The target was a DUF3471 domain-containing protein from Deinococcus.

Target sequence: MSTLRLFRTALLSALCAGSALALTPSLTVQQVAQAAQEGDAMFHKNGAYVWGSYLLKTYTEDIRLRVDSPEVDGIALGTPYERLRYASFLASFQDMALTPAQSVQLAGTLKNKLTFLVYTHSPRGVGEEEEQWQQAYHSGDVKPSANREHSYLDAYKAATLTVGGRTLQAQPQIDGPYRDQFTLPTGGADFRFLGVVQYTFDLTGLPAKGTATLRFSDSEGNRFSQTARLDQLK

Starting nanobody, numbered sequentially: QVQLVESGGGLVQAGGSLRLSCAASGFTLGEGIMAWFRRAPGKEREFVAAISWNGRNTFYTDSVKGRFTISRDHAKNTVSLQMNSLRPEDTAVYYCATLGLLTGRIYWGQGTRVTVSA

All structures and changes in binding were computational predictions, and none was checked by measurement.

## Mutant 1

The nanobody edits Gly32Ala (CDR1) and Leu101Ile (CDR3) replaced a glycine that grazed target Tyr178 and a leucine that grazed target Trp51, Tyr119 and Val196. The pair was predicted to impair binding and was dropped. No reliable complex emerged, so contacts offered no explanation.

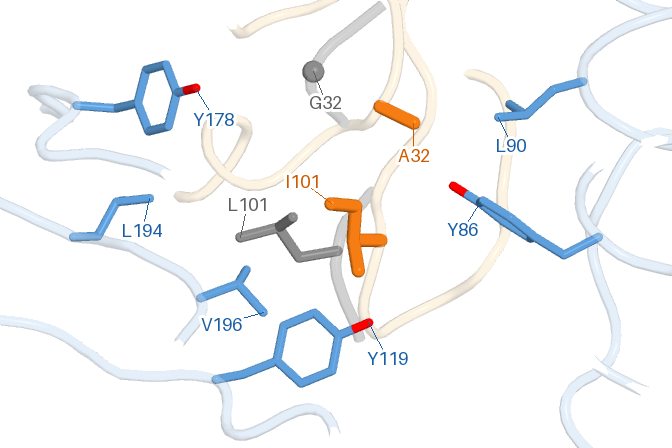
Gly32Ala and Leu101Ile near target Tyr119 and Tyr178, with old side chains gray, new ones orange and target residues blue. Each close-up shows one of several predicted models, with close polar atoms joined by dashes; only those that persist from model to model count as bonds in the text.

## Mutant 2

Thr98His and Leu99Met altered CDR3, where threonine had brushed target Phe93 and leucine had rested against target Phe89. The calculation strongly disfavored this mutant. Its placement was uncertain, but the new side chains may have fitted poorly against the target's aromatic helix.

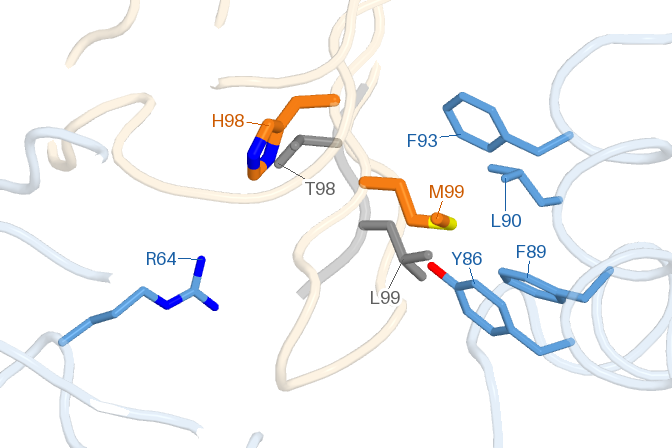
Thr98His and Leu99Met with target Phe89 and Phe93.

## Mutant 3

Glu31Ser and Arg105Ala removed charged side chains from positions in light contact with target Tyr178 and target Gly47 and Ala48, respectively. Predicted binding was essentially unchanged, and the parent sequence stayed. Ser31 made no persistent contact and Ala105 kept its marginal ones, suggesting that neither charge mattered much.

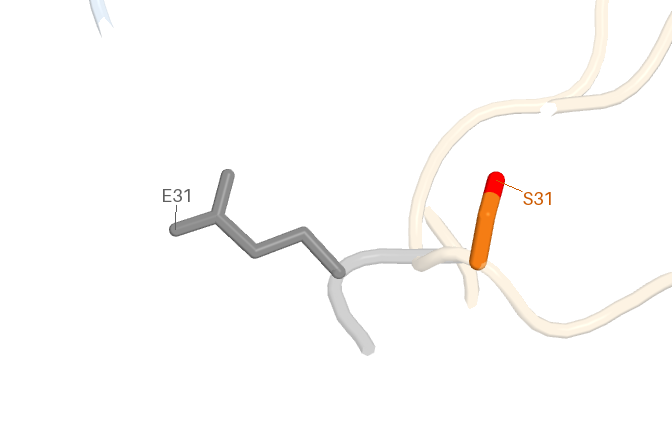
Glu31Ser, with the old binder superposed on the new pose.

## Mutant 4

Phe27Glu (CDR1) replaced a ring that skimmed target Asp180, and Phe59His (CDR2) one that lay against target Gln94 and Met96. The modelled interaction became much stronger, and both edits were kept. Glu27 loosely contacted target Ile63 and Asp180 through Phe182. His59 retained the Met96 packing and hydrogen-bonded to the target Gln94 backbone. A polar ring plausibly suited that mixed surface, although neither edit was tested alone.

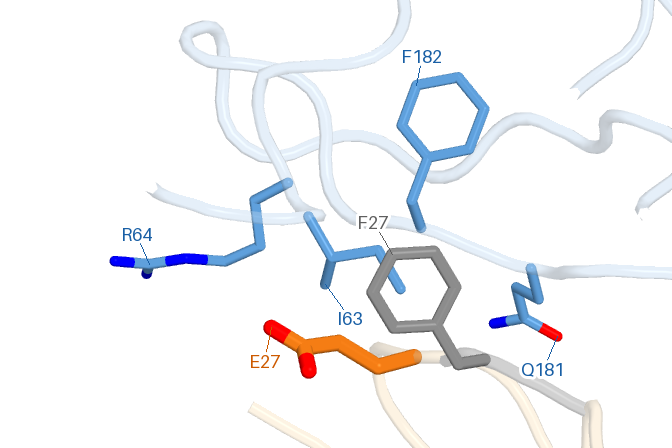
Phe27Glu in superposed binders, with target Ile63, Arg64, Gln181 and Phe182.

## Mutant 5

This mutant combined Leu29Gly, Glu31Ser and Leu101Ala. Leu29 had lacked a stable partner, Glu31 had grazed target Tyr86 and Tyr178, and Leu101 had packed against target Tyr119 and Leu194. The edits were predicted to improve binding and entered the parent sequence. Gly29 and Ser31 touched the target lightly, while Ala101 still met Tyr119. Binder Glu27 gained backbone pairing with target Gln181 and packing against Phe182, perhaps because glycine let CDR1 settle along that strand.

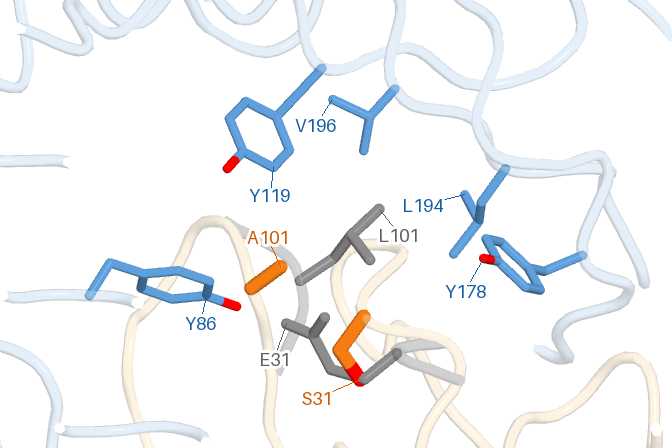
Leu101Ala and Glu31Ser with target Tyr119, Tyr178 and Leu194.

## Mutant 6

In CDR2, Trp53Gly removed a ring resting on target Tyr178, and Arg56Asp reversed a charge beside target Asn147. The calculation was indifferent, and neither edit was kept. Gly53 only skimmed Tyr178, and Asp56 had no lasting partner. Binder Glu27 lost its backbone pairing, but a new hydrogen bond from binder Asn77 to the target Arg179 backbone may have compensated.

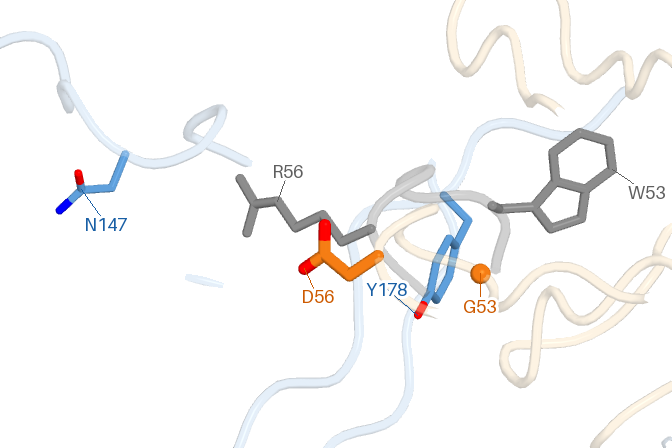
Trp53Gly and Arg56Asp with target Asn147 and Tyr178.

## Mutant 7

Glu27Leu and Thr28Tyr replaced residues hydrogen-bonded to target Gln181 and Asp180, respectively. The modelled interaction held roughly steady, and the parent sequence was retained. In a shifted pose, Leu27 made only glancing contacts, while Tyr28 hydrogen-bonded to target Asp73 and lay against Tyr119 and Leu194. CDR1 apparently traded one arrangement for a comparable one.

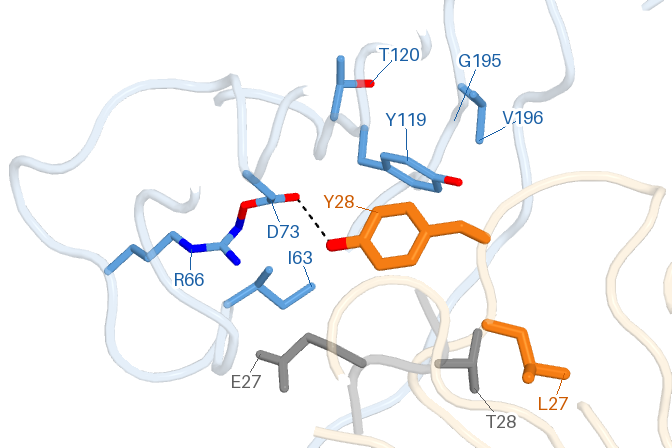
Glu27Leu and Thr28Tyr in superposed binders, with target Ile63, Asp73 and Tyr119.

## Mutant 8

Thr28Ile, His59Phe and Gly104Ser changed residues that hydrogen-bonded to target Asp180, Gln94 and Tyr49, respectively. Together they were predicted to diminish binding sharply. The complex could not be modelled reliably, but the loss of side-chain hydrogen bonding at binder positions 28 and 59 was a possible cause.

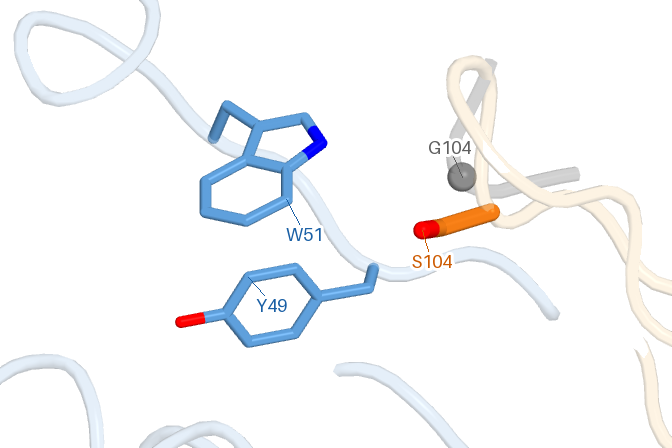
Gly104Ser with target Tyr49 and Trp51.

## Mutant 9

Glu27Phe was paired with Gly104Ser. Glu27 had contacted target Ile63, Arg64, Arg66, Gln181 and Phe182, and Gly104 had paired with the target Tyr49 backbone. The modelled interaction became far weaker. Ser104 kept that pairing and added a hydrogen bond to target Trp51. Phe27 lay against target Ile63, Asp180 and Leu194 but lost the Gln181 bond and the arginine contacts, which may have preferred an acidic partner.

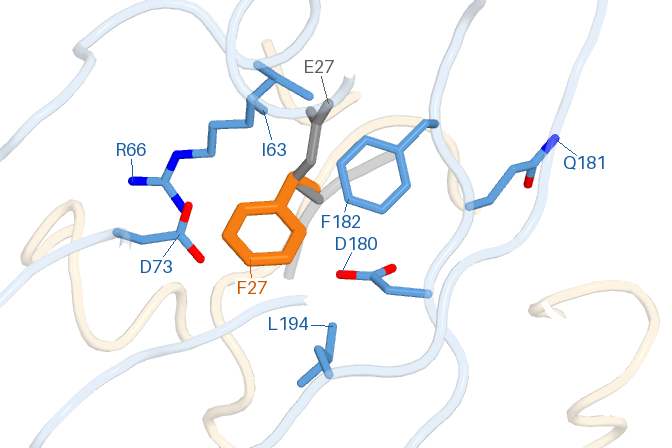
Glu27Phe with target Ile63, Arg66, Asp180 and Leu194.

## Mutant 10

Gly26Val, Leu102Ile and Gly104Gln came together. Gly26 had brushed target Asp180 through Phe182, Leu102 had nestled among target Ile63, Asp73, Gly74 and Tyr119, and Gly104 had paired with target Tyr49. The calculation disfavored the combination. As the pose shifted, Gln104 hydrogen-bonded to target Tyr86, while Ile102 packed against target Tyr119 and Leu194 but lost leucine's backbone bond to Trp51. That loss, alongside lost CDR1 backbone bonds, may have outweighed the gains.

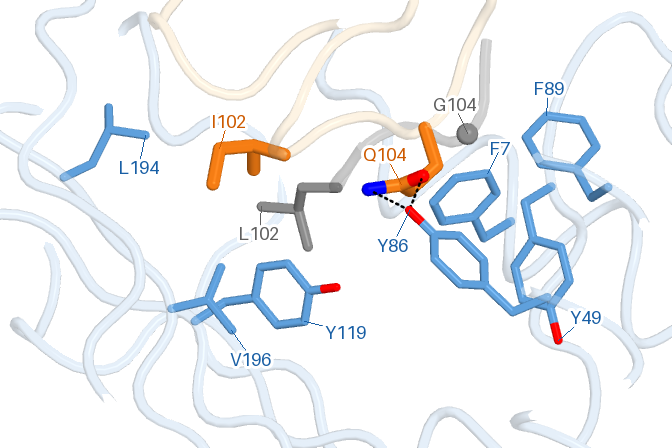
Leu102Ile and Gly104Gln in superposed binders, with target Tyr49, Tyr86 and Tyr119.

## Mutant 11

Glu27Trp and Leu102Tyr placed aromatic rings at positions that had shared target Ile63 and formed backbone bonds to target Gln181 and Trp51, respectively. They were predicted to impair binding severely. Both bonds disappeared, Trp27 made only faint contacts, and Tyr102 retained packing against just Ile63 and Tyr119. The rings were possibly too bulky.

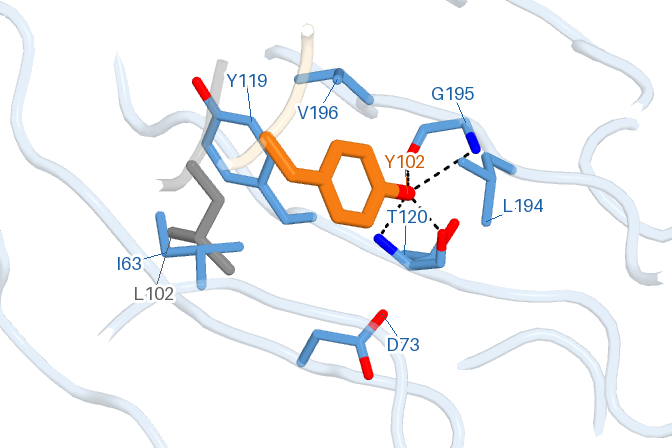
Leu102Tyr with target Ile63, Asp73 and Tyr119.

## Mutant 12

Gly26Ser and Gly32Tyr replaced glycines that skimmed the target strand around Gln181 and Tyr178, while Leu102Val shortened the leucine beside target Asp73. The modelled interaction weakened. Ser26 remained peripheral, and Tyr32 gained packing against target Leu90 and Tyr178. Val102 lost target Trp51, Asp73 and Gly74, again suggesting that this site suited leucine's shape.

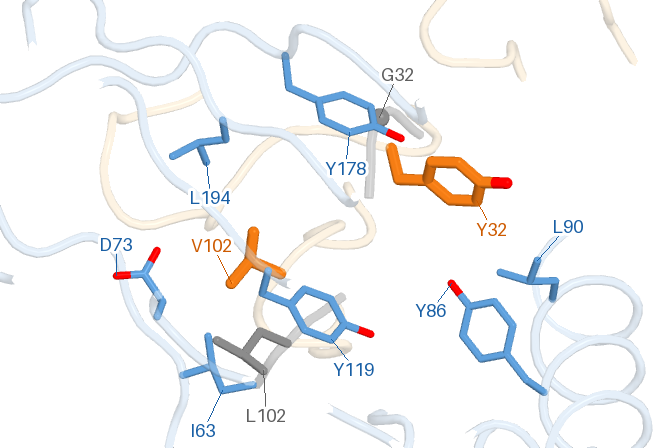
Leu102Val and Gly32Tyr with target Ile63, Leu90, Tyr119 and Tyr178.

## Mutant 13

Ala101Val and Gly104Gln enlarged CDR3 residues that had contacted target Tyr119 and Tyr49, respectively. The pair was predicted to boost binding and was carried forward. The pose shifted, with Val101 meeting target Tyr178. Gln104 kept the Tyr49 backbone pairing while packing against and hydrogen-bonding to target Tyr86. These gains seemingly outweighed lost CDR1 bonds to target Asp180 and Gln181. Gln104 had also appeared in mutant 10, so it did not ensure improvement.

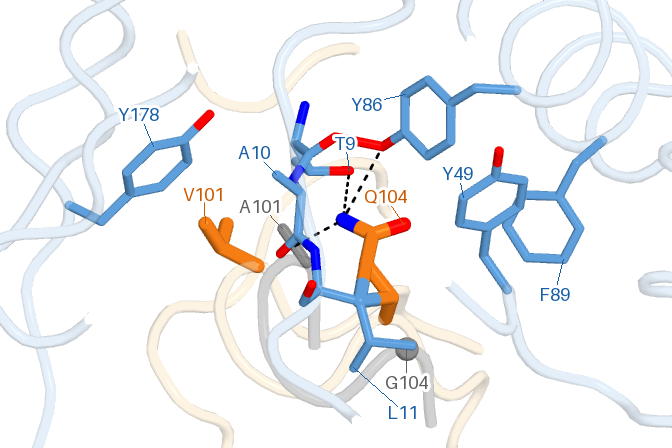
Ala101Val and Gly104Gln with target Tyr49, Tyr86 and Tyr178.

## Mutant 14

The edits were Glu27Asn, Trp53Leu and Ile106Thr. In the parent sequence, Glu27 met target Arg64 and Thr183, Trp53 covered target Gly176 through Tyr178, and Ile106 lay among target Phe43, Gly47, Phe89 and Phe93. This mutant was heavily disfavored by the calculation. Asn27 lost hydrogen bonding to Thr183, and Leu53 lost target Pro177. Thr106 added a bond to Gly47 but lost Phe43 and Phe89, probably a poor exchange in so hydrophobic a patch.

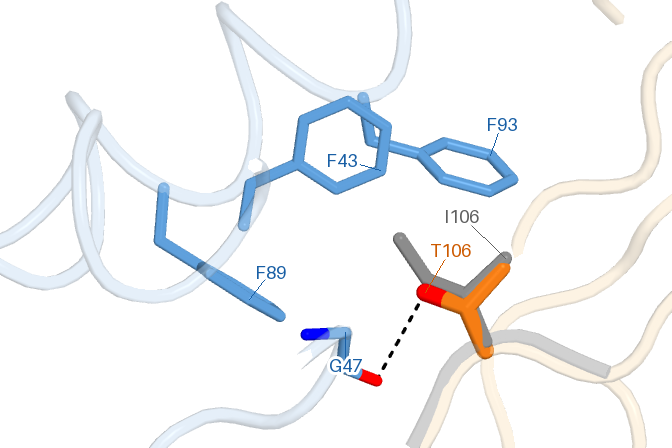
Ile106Thr with target Phe43, Gly47, Phe89 and Phe93.

## Mutant 15

Ala50Ser changed a residue grazing target Gln94, and Val101Leu lengthened one resting on target Tyr178. The edits were predicted to diminish binding and were discarded. Ser50 hydrogen-bonded to Gln94, and Leu101 additionally reached target Tyr119, Leu194 and Val196. Binder Ile33 lost its Gln94 packing, but the contacts did not clearly explain the result.

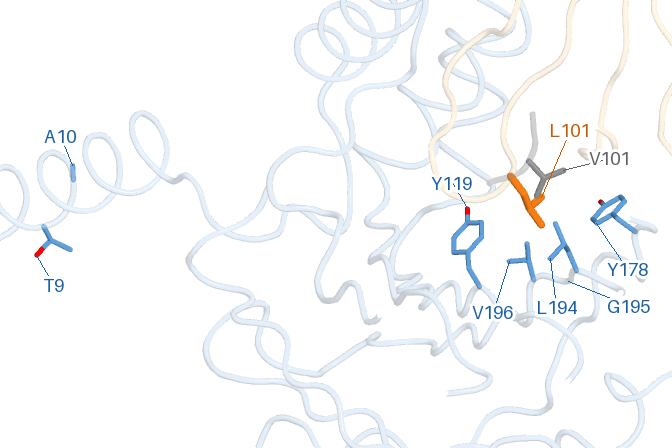
Val101Leu with target Tyr119, Tyr178, Leu194 and Val196.

## Final design and target preferences

Mutant 13 was the best design, with predicted binding far stronger than at the start. It carried Phe27Glu, Leu29Gly, Glu31Ser, Phe59His, Leu101Val and Gly104Gln.

Final sequence: QVQLVESGGGLVQAGGSLRLSCAASGETGGSGIMAWFRRAPGKEREFVAAISWNGRNTHYTDSVKGRFTISRDHAKNTVSLQMNSLRPEDTAVYYCATLGVLTQRIYWGQGTRVTVSA

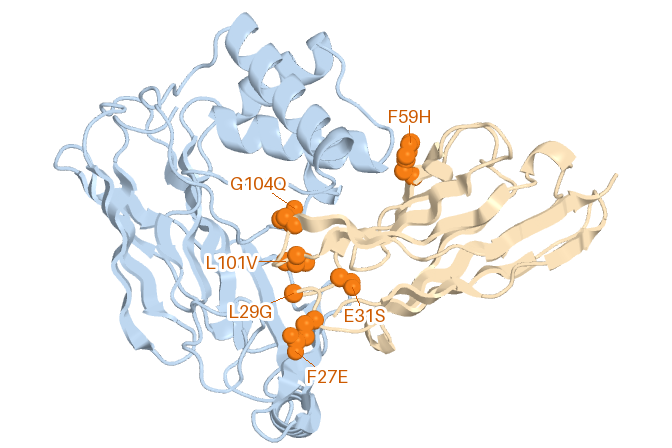
The final complex, with the target pale blue, the binder pale orange and side chains differing from the start as orange spheres.

Because edits always came in groups, preferences at single positions remained inferences. The predictions favored hydrophobic cover for target Phe43, Phe89 and Phe93, supplied by binder Ile33, Phe37, Leu99 and Ile106. They also favored a compact valine at binder position 101, against target Tyr178, and leucine at 102, against target Ile63.

Around this core, they favored side chains that both packed and hydrogen-bonded: binder Glu27 at target Arg64 and Thr183, His59 at target Gln94 and Met96, and Gln104 at target Tyr86. Backbone bonds held CDR1 to target Asp180 and CDR3 to target Gly47 and Tyr49.

The calculation disfavored combinations with an aromatic residue at binder position 27, serine at 104, threonine at 106, or any tested replacement of Leu102. Added contacts alone did not guarantee better predicted binding.